Student: What is the target, and where does the binder sit?

Tutor: It is a VOC family protein from Actinomycetospora, possibly just one domain of it. A helical minibinder of 65 residues lies against a site made of strands and loops. All structures and outcomes here are in silico predictions, not measurements.

Student: The target sequence is: MTVELNHTIVPSRDQRAAAKDLADLLGLEVTKAGHFDAVHLGNGVSLDFMDVDEVPGSMHLAFLVSEDTFDEVFGRLQERDLPYWGDPMRSRPQQFSAYFGGRGFYWDSPDGHNLEVLTRAS

The starting binder is: NLKEESKRIDKLEKAILEAAKKAGASEEALRVIKNAFKAVRKNPKDLGIRYSILSFLARYLKELQ

Backbone model:
């Protein structure tokens, strides 16, 4: 099978700020992809942030990371005093996920997208 | 329309709870299922959070097997 996801659009109210916010948290860089501000993931997928007047709906984005990267992301999230949860129901505030054999947590992007980091793929 | 979606969510929750009870699910597992659907209902227009909750629930139920 030779089909790979290459990129997807992330709707945003300020594409540069949104791309930088996520890139800074994940320890990645922002680049230009035509008219978009892009964040390139380690597997080659590009998240292309696109300006919109109103975000038409939210996305859920989950990032598989190493244990070391998890610690770095969490540290940056804590430095910014961002709320996070151990489940998407928000029933475990300021806790990690305890359900899946690794560590994980959920938080919200400035545009209301639901974000997740996890150390063990489902 | 929101009324039809609410009915579908109610039917889905009922079916999952009945199947879990028949399979001998713990009280904690039943509570997690109920809390997931409660959270889905609190977010009727936020597709990202709804998908995140349903994805979590699917993974959780798989882990119980």
């Amino acid at each position: 099978m030779t089909v790979e996801l290459n990129h997807t659009i992330v709707p945003s109210r300020d594409q540069r700020a949104a791309a930088k916010d996520l890139a800074d948290l994940l320890g990645l860089e922002v680049t230009k992809a035509g008219h978009f501000d892009a964040v390139h993931l380690g597997n080659g997928v590009s998240l292309d942030f696109m300006d919109v007047d109103e975000v038409p709906g939210s996305m859920h984005l989950a990032f598989l990371v190493s244990e070391d990267t998890f610690d770095e992301v969490f540290g940056r999230l804590q430095e910014r005093d961002l709320p996070y949860w151990g489940d998407p129901m928000r029933s475990r505030p300021q806790q990690f996920s305890a359900y899946f054999g690794g560590r994980g947590f959920y938080w919200d992007s400035p545009d209301g997208h639901n974000l997740e980091v996890l150390t063990r793929a489902s | 329309n929101l009324k039809e979606e609410s009915k579908r969510i109610d039917k889905l929750e009922k079916a999952i709870l009945e199947a879990a009870k028949k399979a001998g699910a713990s009280e904690e597992a039943l509570r997690v299922i109920k809390n997931a659907f409660k959270a889905v209902r609190k977010n009727p227009k936020d597709l990202g959070i709804r998908y995140s909750i349903l994805s979590f629930l699917a993974r959780y139920l798989k882990e119980l097997q």

Each variant is compared with the best design so far, the reference. What does A36P/F56H do to the binder?

Tutor: It brings a large predicted loss, with no reliable placement on the target. In the reference, the binder's Ala36 in helix 2 touches the target's Met89, while Phe56 in helix 3 nestles among the target's Asp87, Pro88, Met89, Tyr99 and Phe100. Proline may distort the helix, and histidine may be too polar for that patch, but their effects can't be separated.

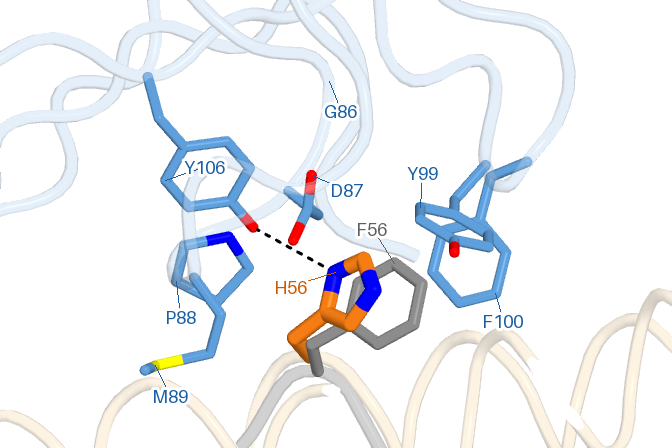
F56H near the target's Pro88, Met89, Tyr99 and Phe100, with the old side chain gray, the new one orange and target residues blue. The close-ups each come from a single predicted structure, whose polar contacts are dashed; the description keeps to bonds found in a majority of the models.

Student: What about I53A?

Tutor: Predicted affinity is lower, and the binding pose becomes uncertain. Ile53, in helix 3, rests against the target's Pro88 and Met89. Alanine is probably too short to cover those nonpolar side chains.

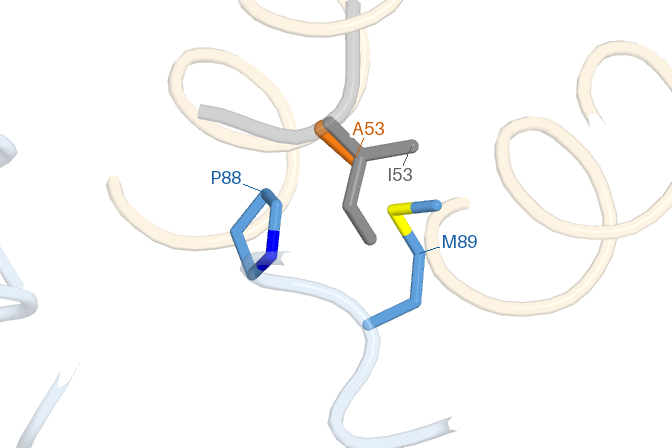
I53A beside the target's Pro88 and Met89.

Student: And L47P/Y51Q?

Tutor: This variant is predicted to bind much more tightly and becomes the reference. At the start of helix 3, Leu47 made a backbone hydrogen bond to the target's Ser58; Pro47 instead leans on the target's Gly57. Proline often suits a helix's first turn and may steady it. Neither Tyr51 nor Gln51 keeps a lasting target contact, though either substitution could be responsible.

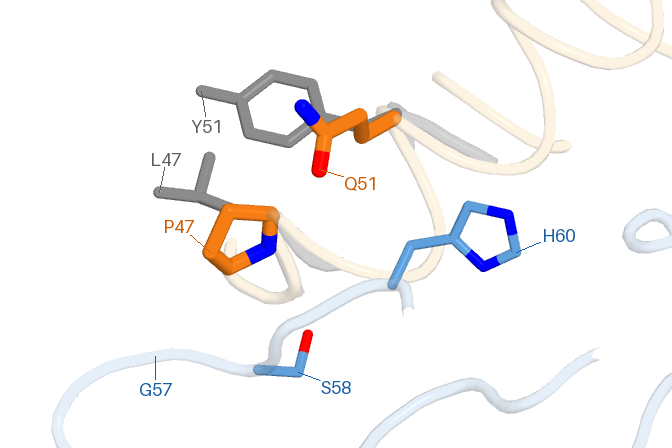
L47P/Y51Q with the target's Gly57, Ser58 and His60.

Student: How does G48T fare?

Tutor: It is predicted to be strongly deleterious, leaving no dependable pose. The binder's Gly48 hydrogen bonds through its backbone to the target's Ser58, including a backbone-to-backbone bond. Such a close approach probably leaves no room for a branched side chain.

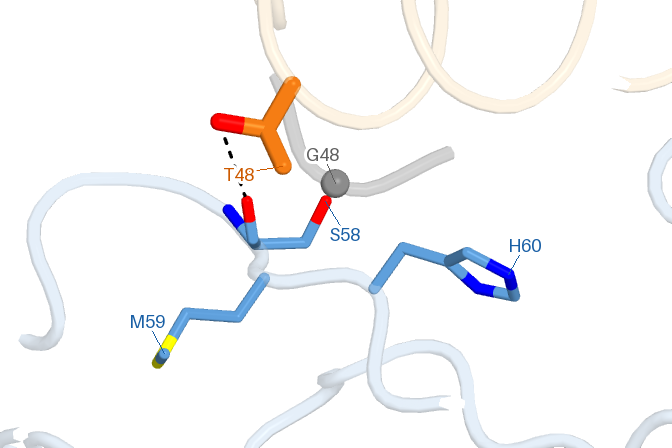
G48T beside the target's Ser58, Met59 and His60.

Student: What happens with I49L/F56M?

Tutor: The pair is predicted to bind worse. Ile49, in helix 3, touches the target's Pro88 and Asn114, whereas leucine keeps only Pro88. Met56 retains the nonpolar partners of Phe56 but loses Asp87. A flexible chain may fill that space less well than a flat ring, although this variant alone can't assign the blame.

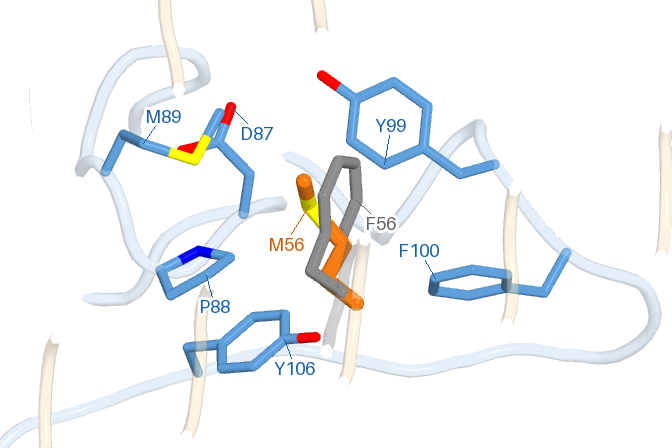
F56M among the target's Asp87, Pro88, Met89, Tyr99 and Phe100.

Student: And F56Y?

Tutor: That is a predicted loss. Tyr56 reaches the target's Tyr106 but gives up Phe100. The binder's Glu63 gains contact with Tyr99 and a hydrogen bond to the Phe100 backbone, while its Pro47 comes away from Gly57 and its Ile49 from Pro88. The added hydroxyl seems to shift how the whole helix sits.

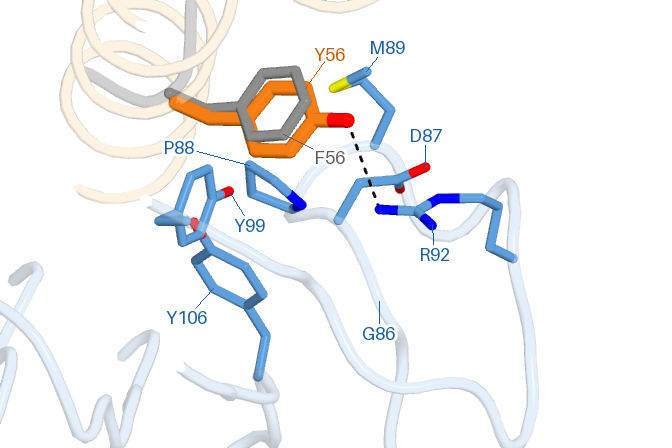
F56Y near the target's Pro88, Met89, Tyr99 and Tyr106.

Student: What does A58R do?

Tutor: It is predicted to be beneficial, so it joins L47P/Y51Q in the reference. The binder's Ala58, in helix 3, has no persistent target contact, and arginine only grazes Ser122, the last residue of the target sequence. So faint a contact doesn't really explain the gain.

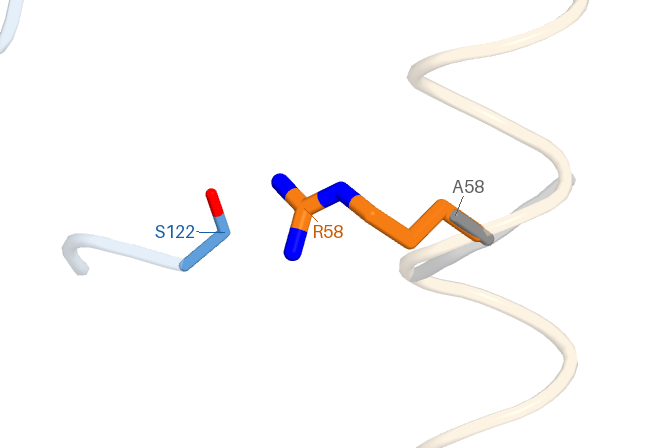
A58R and the target's Ser122.

Student: How about R59M/E63K?

Tutor: Predicted affinity is much lower. The binder's Arg59 lies against the target's Phe100 and Ser122 and forms a salt bridge with Glu116. Methionine keeps the packing but cannot make the bridge. Further along helix 3, Glu63 touches Phe100, whereas lysine reverses the charge and meets Tyr99 instead. Losing the bridge is a plausible cause, but both substitutions may contribute.

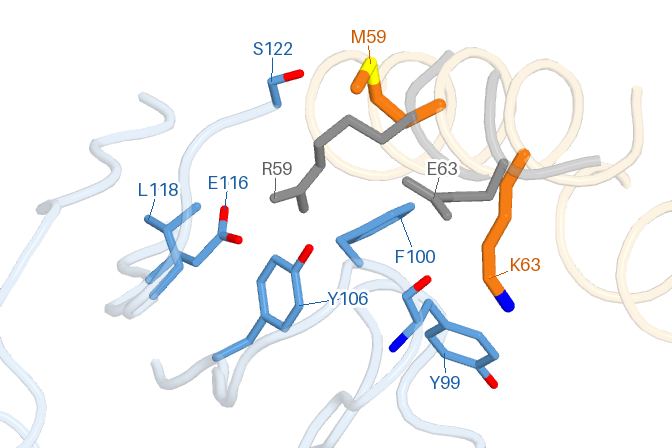
R59M/E63K with the target's Tyr99, Phe100, Glu116 and Ser122.

Student: And S52Y/R59H?

Tutor: The variant is predicted to bind far more weakly, and no convincing pose emerges. The binder's Ser52, in helix 3, hydrogen bonds to the target's His60 and Asn114, in a space probably too tight for tyrosine. Histidine at 59 lacks arginine's reach and reliable charge. Either could be enough.

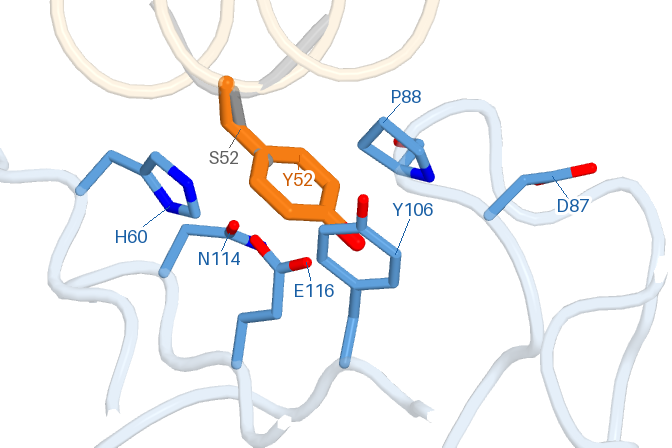
S52Y laid onto the reference's pose, near the target's His60, Pro88 and Asn114.

Student: What comes of N35M?

Tutor: It gives a predicted gain and is carried forward. Asn35, in helix 2, only brushes the target's Met89, while methionine settles against both Met89 and Ser91. A longer, nonpolar side chain likely covers this loop better than a short amide.

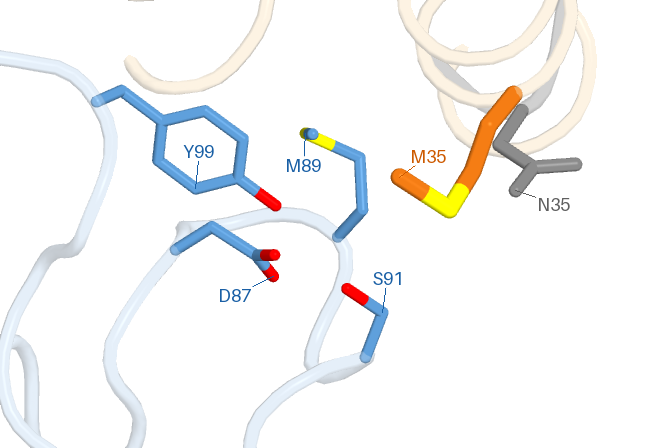
N35M beside the target's Met89 and Ser91.

Student: What about A39D?

Tutor: It is predicted to bind much worse. Like Ala39, the aspartate in helix 2 touches the target's Met89, but it presses a charge against a nonpolar side chain, which is probably costly. The binder's Ile49 gains a backbone hydrogen bond to Ser58 but leaves Pro88, its Val32 loses Tyr99, and its Tyr60 loses Phe100.

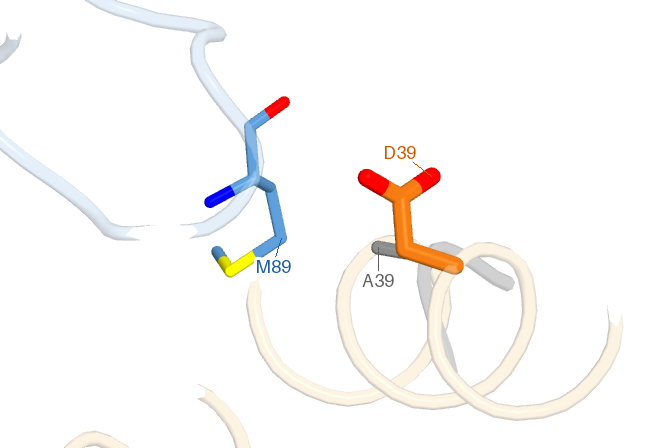
A39D next to the target's Met89.

Student: And I49L by itself?

Tutor: It is predicted to be neutral, and the reference keeps isoleucine. Leucine again holds the target's Pro88 and lets go of Asn114, so that contact seems dispensable. This points to F56M as the likelier cause of the I49L/F56M loss, although the reference has since changed.

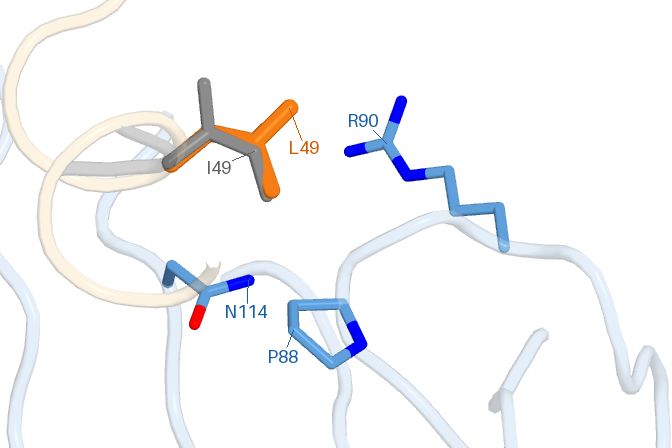
I49L with the target's Pro88 and Asn114.

Student: How does K62R/E63N do?

Tutor: Predicted binding is weaker. At binder position 62, lysine and arginine both just skim the target's Ser122. Glu63 rests on Phe100, but the shorter asparagine hardly reaches it or Tyr99. Elsewhere, the binder's Phe56 picks up Asp87 and its Val32 loses Tyr99. The looser contact at 63 may matter, but that substitution isn't isolated.

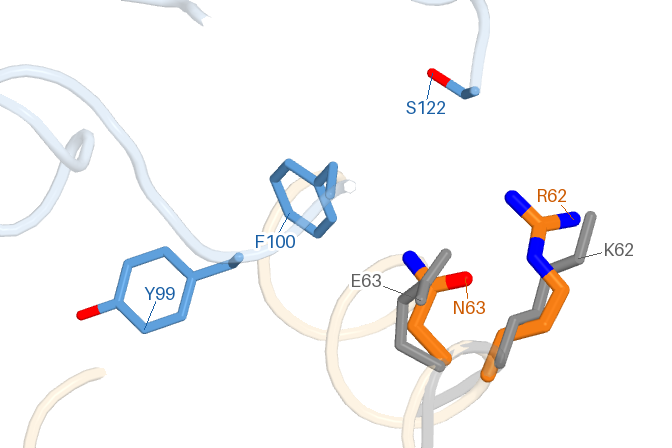
K62R/E63N near the target's Tyr99, Phe100 and Ser122.

Student: What does S52A change?

Tutor: Predicted affinity is about the same, so serine stays. Alanine gives up the hydrogen bonds to the target's His60 and Asn114, but still touches His60 and adds Pro88, while the binder's Ile49 loses Pro88 and Asn114. Small size may matter more here than the hydroxyl, which would also fit the S52Y/R59H result.

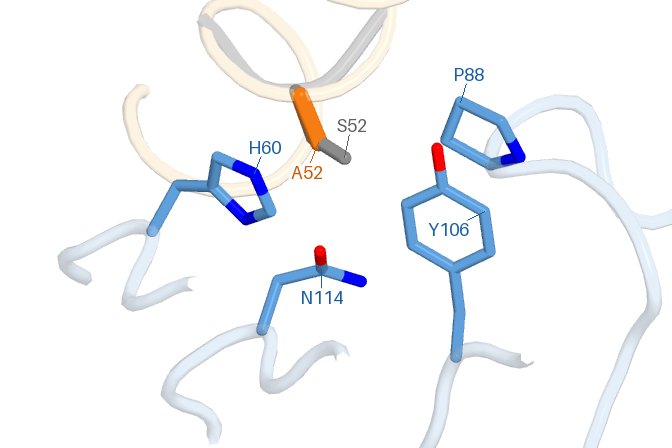
S52A among the target's His60, Pro88 and Asn114.

Student: And R59Y?

Tutor: The predicted loss is large. In this reference, Arg59 contacts the target's Phe100 and Ser122 and hydrogen bonds to the Arg120 backbone. Tyrosine loses that bond and Ser122, lying against Tyr99, Phe100 and Leu118. The binder's Lys62 and Glu63 make new contacts with Phe100, but its Val32 loses Tyr99, Met35 loses Met89 and Phe56 loses Phe100. Together with the methionine and histidine variants, this suggests the position needs a long, charged hydrogen bond donor.

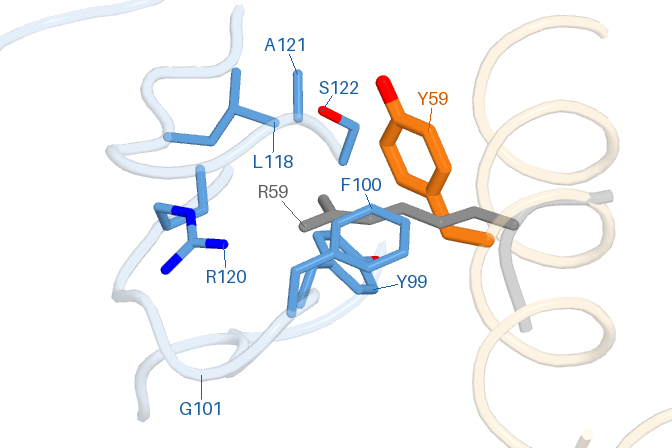
R59Y with the target's Tyr99, Phe100, Leu118, Arg120 and Ser122.

Student: What about G48T on the current reference?

Tutor: Once more it is predicted to be strongly deleterious, with no trustworthy pose. Gly48 still makes its backbone bonds to the target's Ser58, and the substitutions adopted since evidently make no room for threonine.

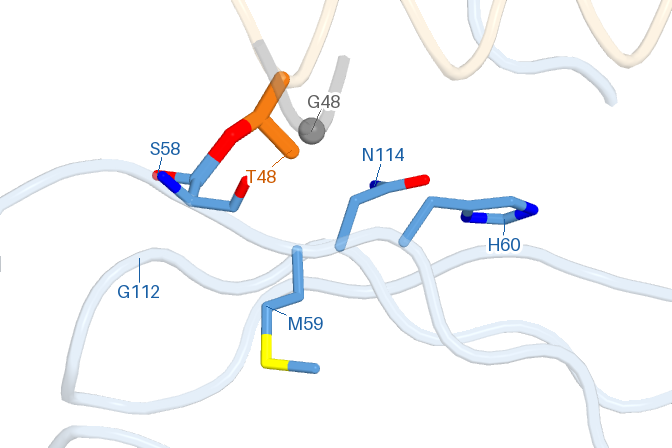
G48T near the target's Ser58, Met59 and His60.

Student: Which design is best overall?

Tutor: The one carrying N35M/L47P/Y51Q/A58R. It is predicted to bind far better than the start, with a confidently modelled interface. Its sequence is: NLKEESKRIDKLEKAILEAAKKAGASEEALRVIKMAFKAVRKNPKDPGIRQSILSFLRRYLKELQ

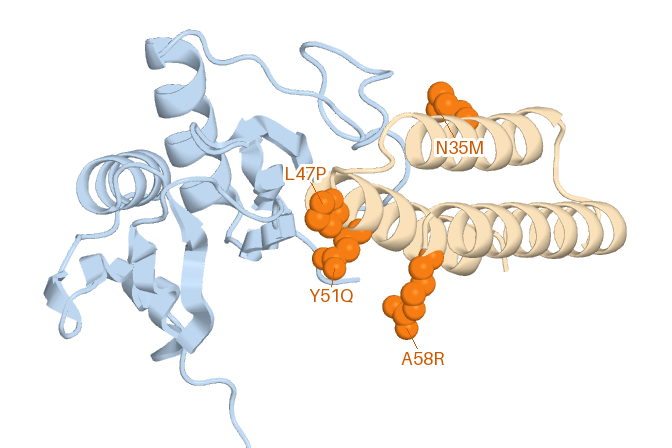
The final complex, with the target pale blue, the binder pale orange and side chains that differ from the start as orange spheres.

Student: So what does this target want from a binder?

Tutor: The predictions favor nonpolar cover for the target's Pro88 and Met89: methionine at binder position 35, alanines at 36 and 39, isoleucine at 53, and isoleucine or leucine at 49. Phenylalanine at 56 links that patch to the target's Tyr99 and Phe100, where the binder's Val32, Tyr60 and Glu63 also lie.

At the start of helix 3, they favor Gly48 against the target's Ser58, with Pro47 and Gln51 supported only as a pair. Position 52 takes a small residue, serine or alanine. Arginine is preferred at 59, within reach of polar partners, and at 58 for less clear reasons.

They disfavor threonine at 48, a negative charge at 39, shrinking 53, and tyrosine at 56 or 59. Proline at 36, bulk at 52, histidine or methionine at 56 or 59, and replacing Glu63 also look risky, though that evidence comes only from paired substitutions.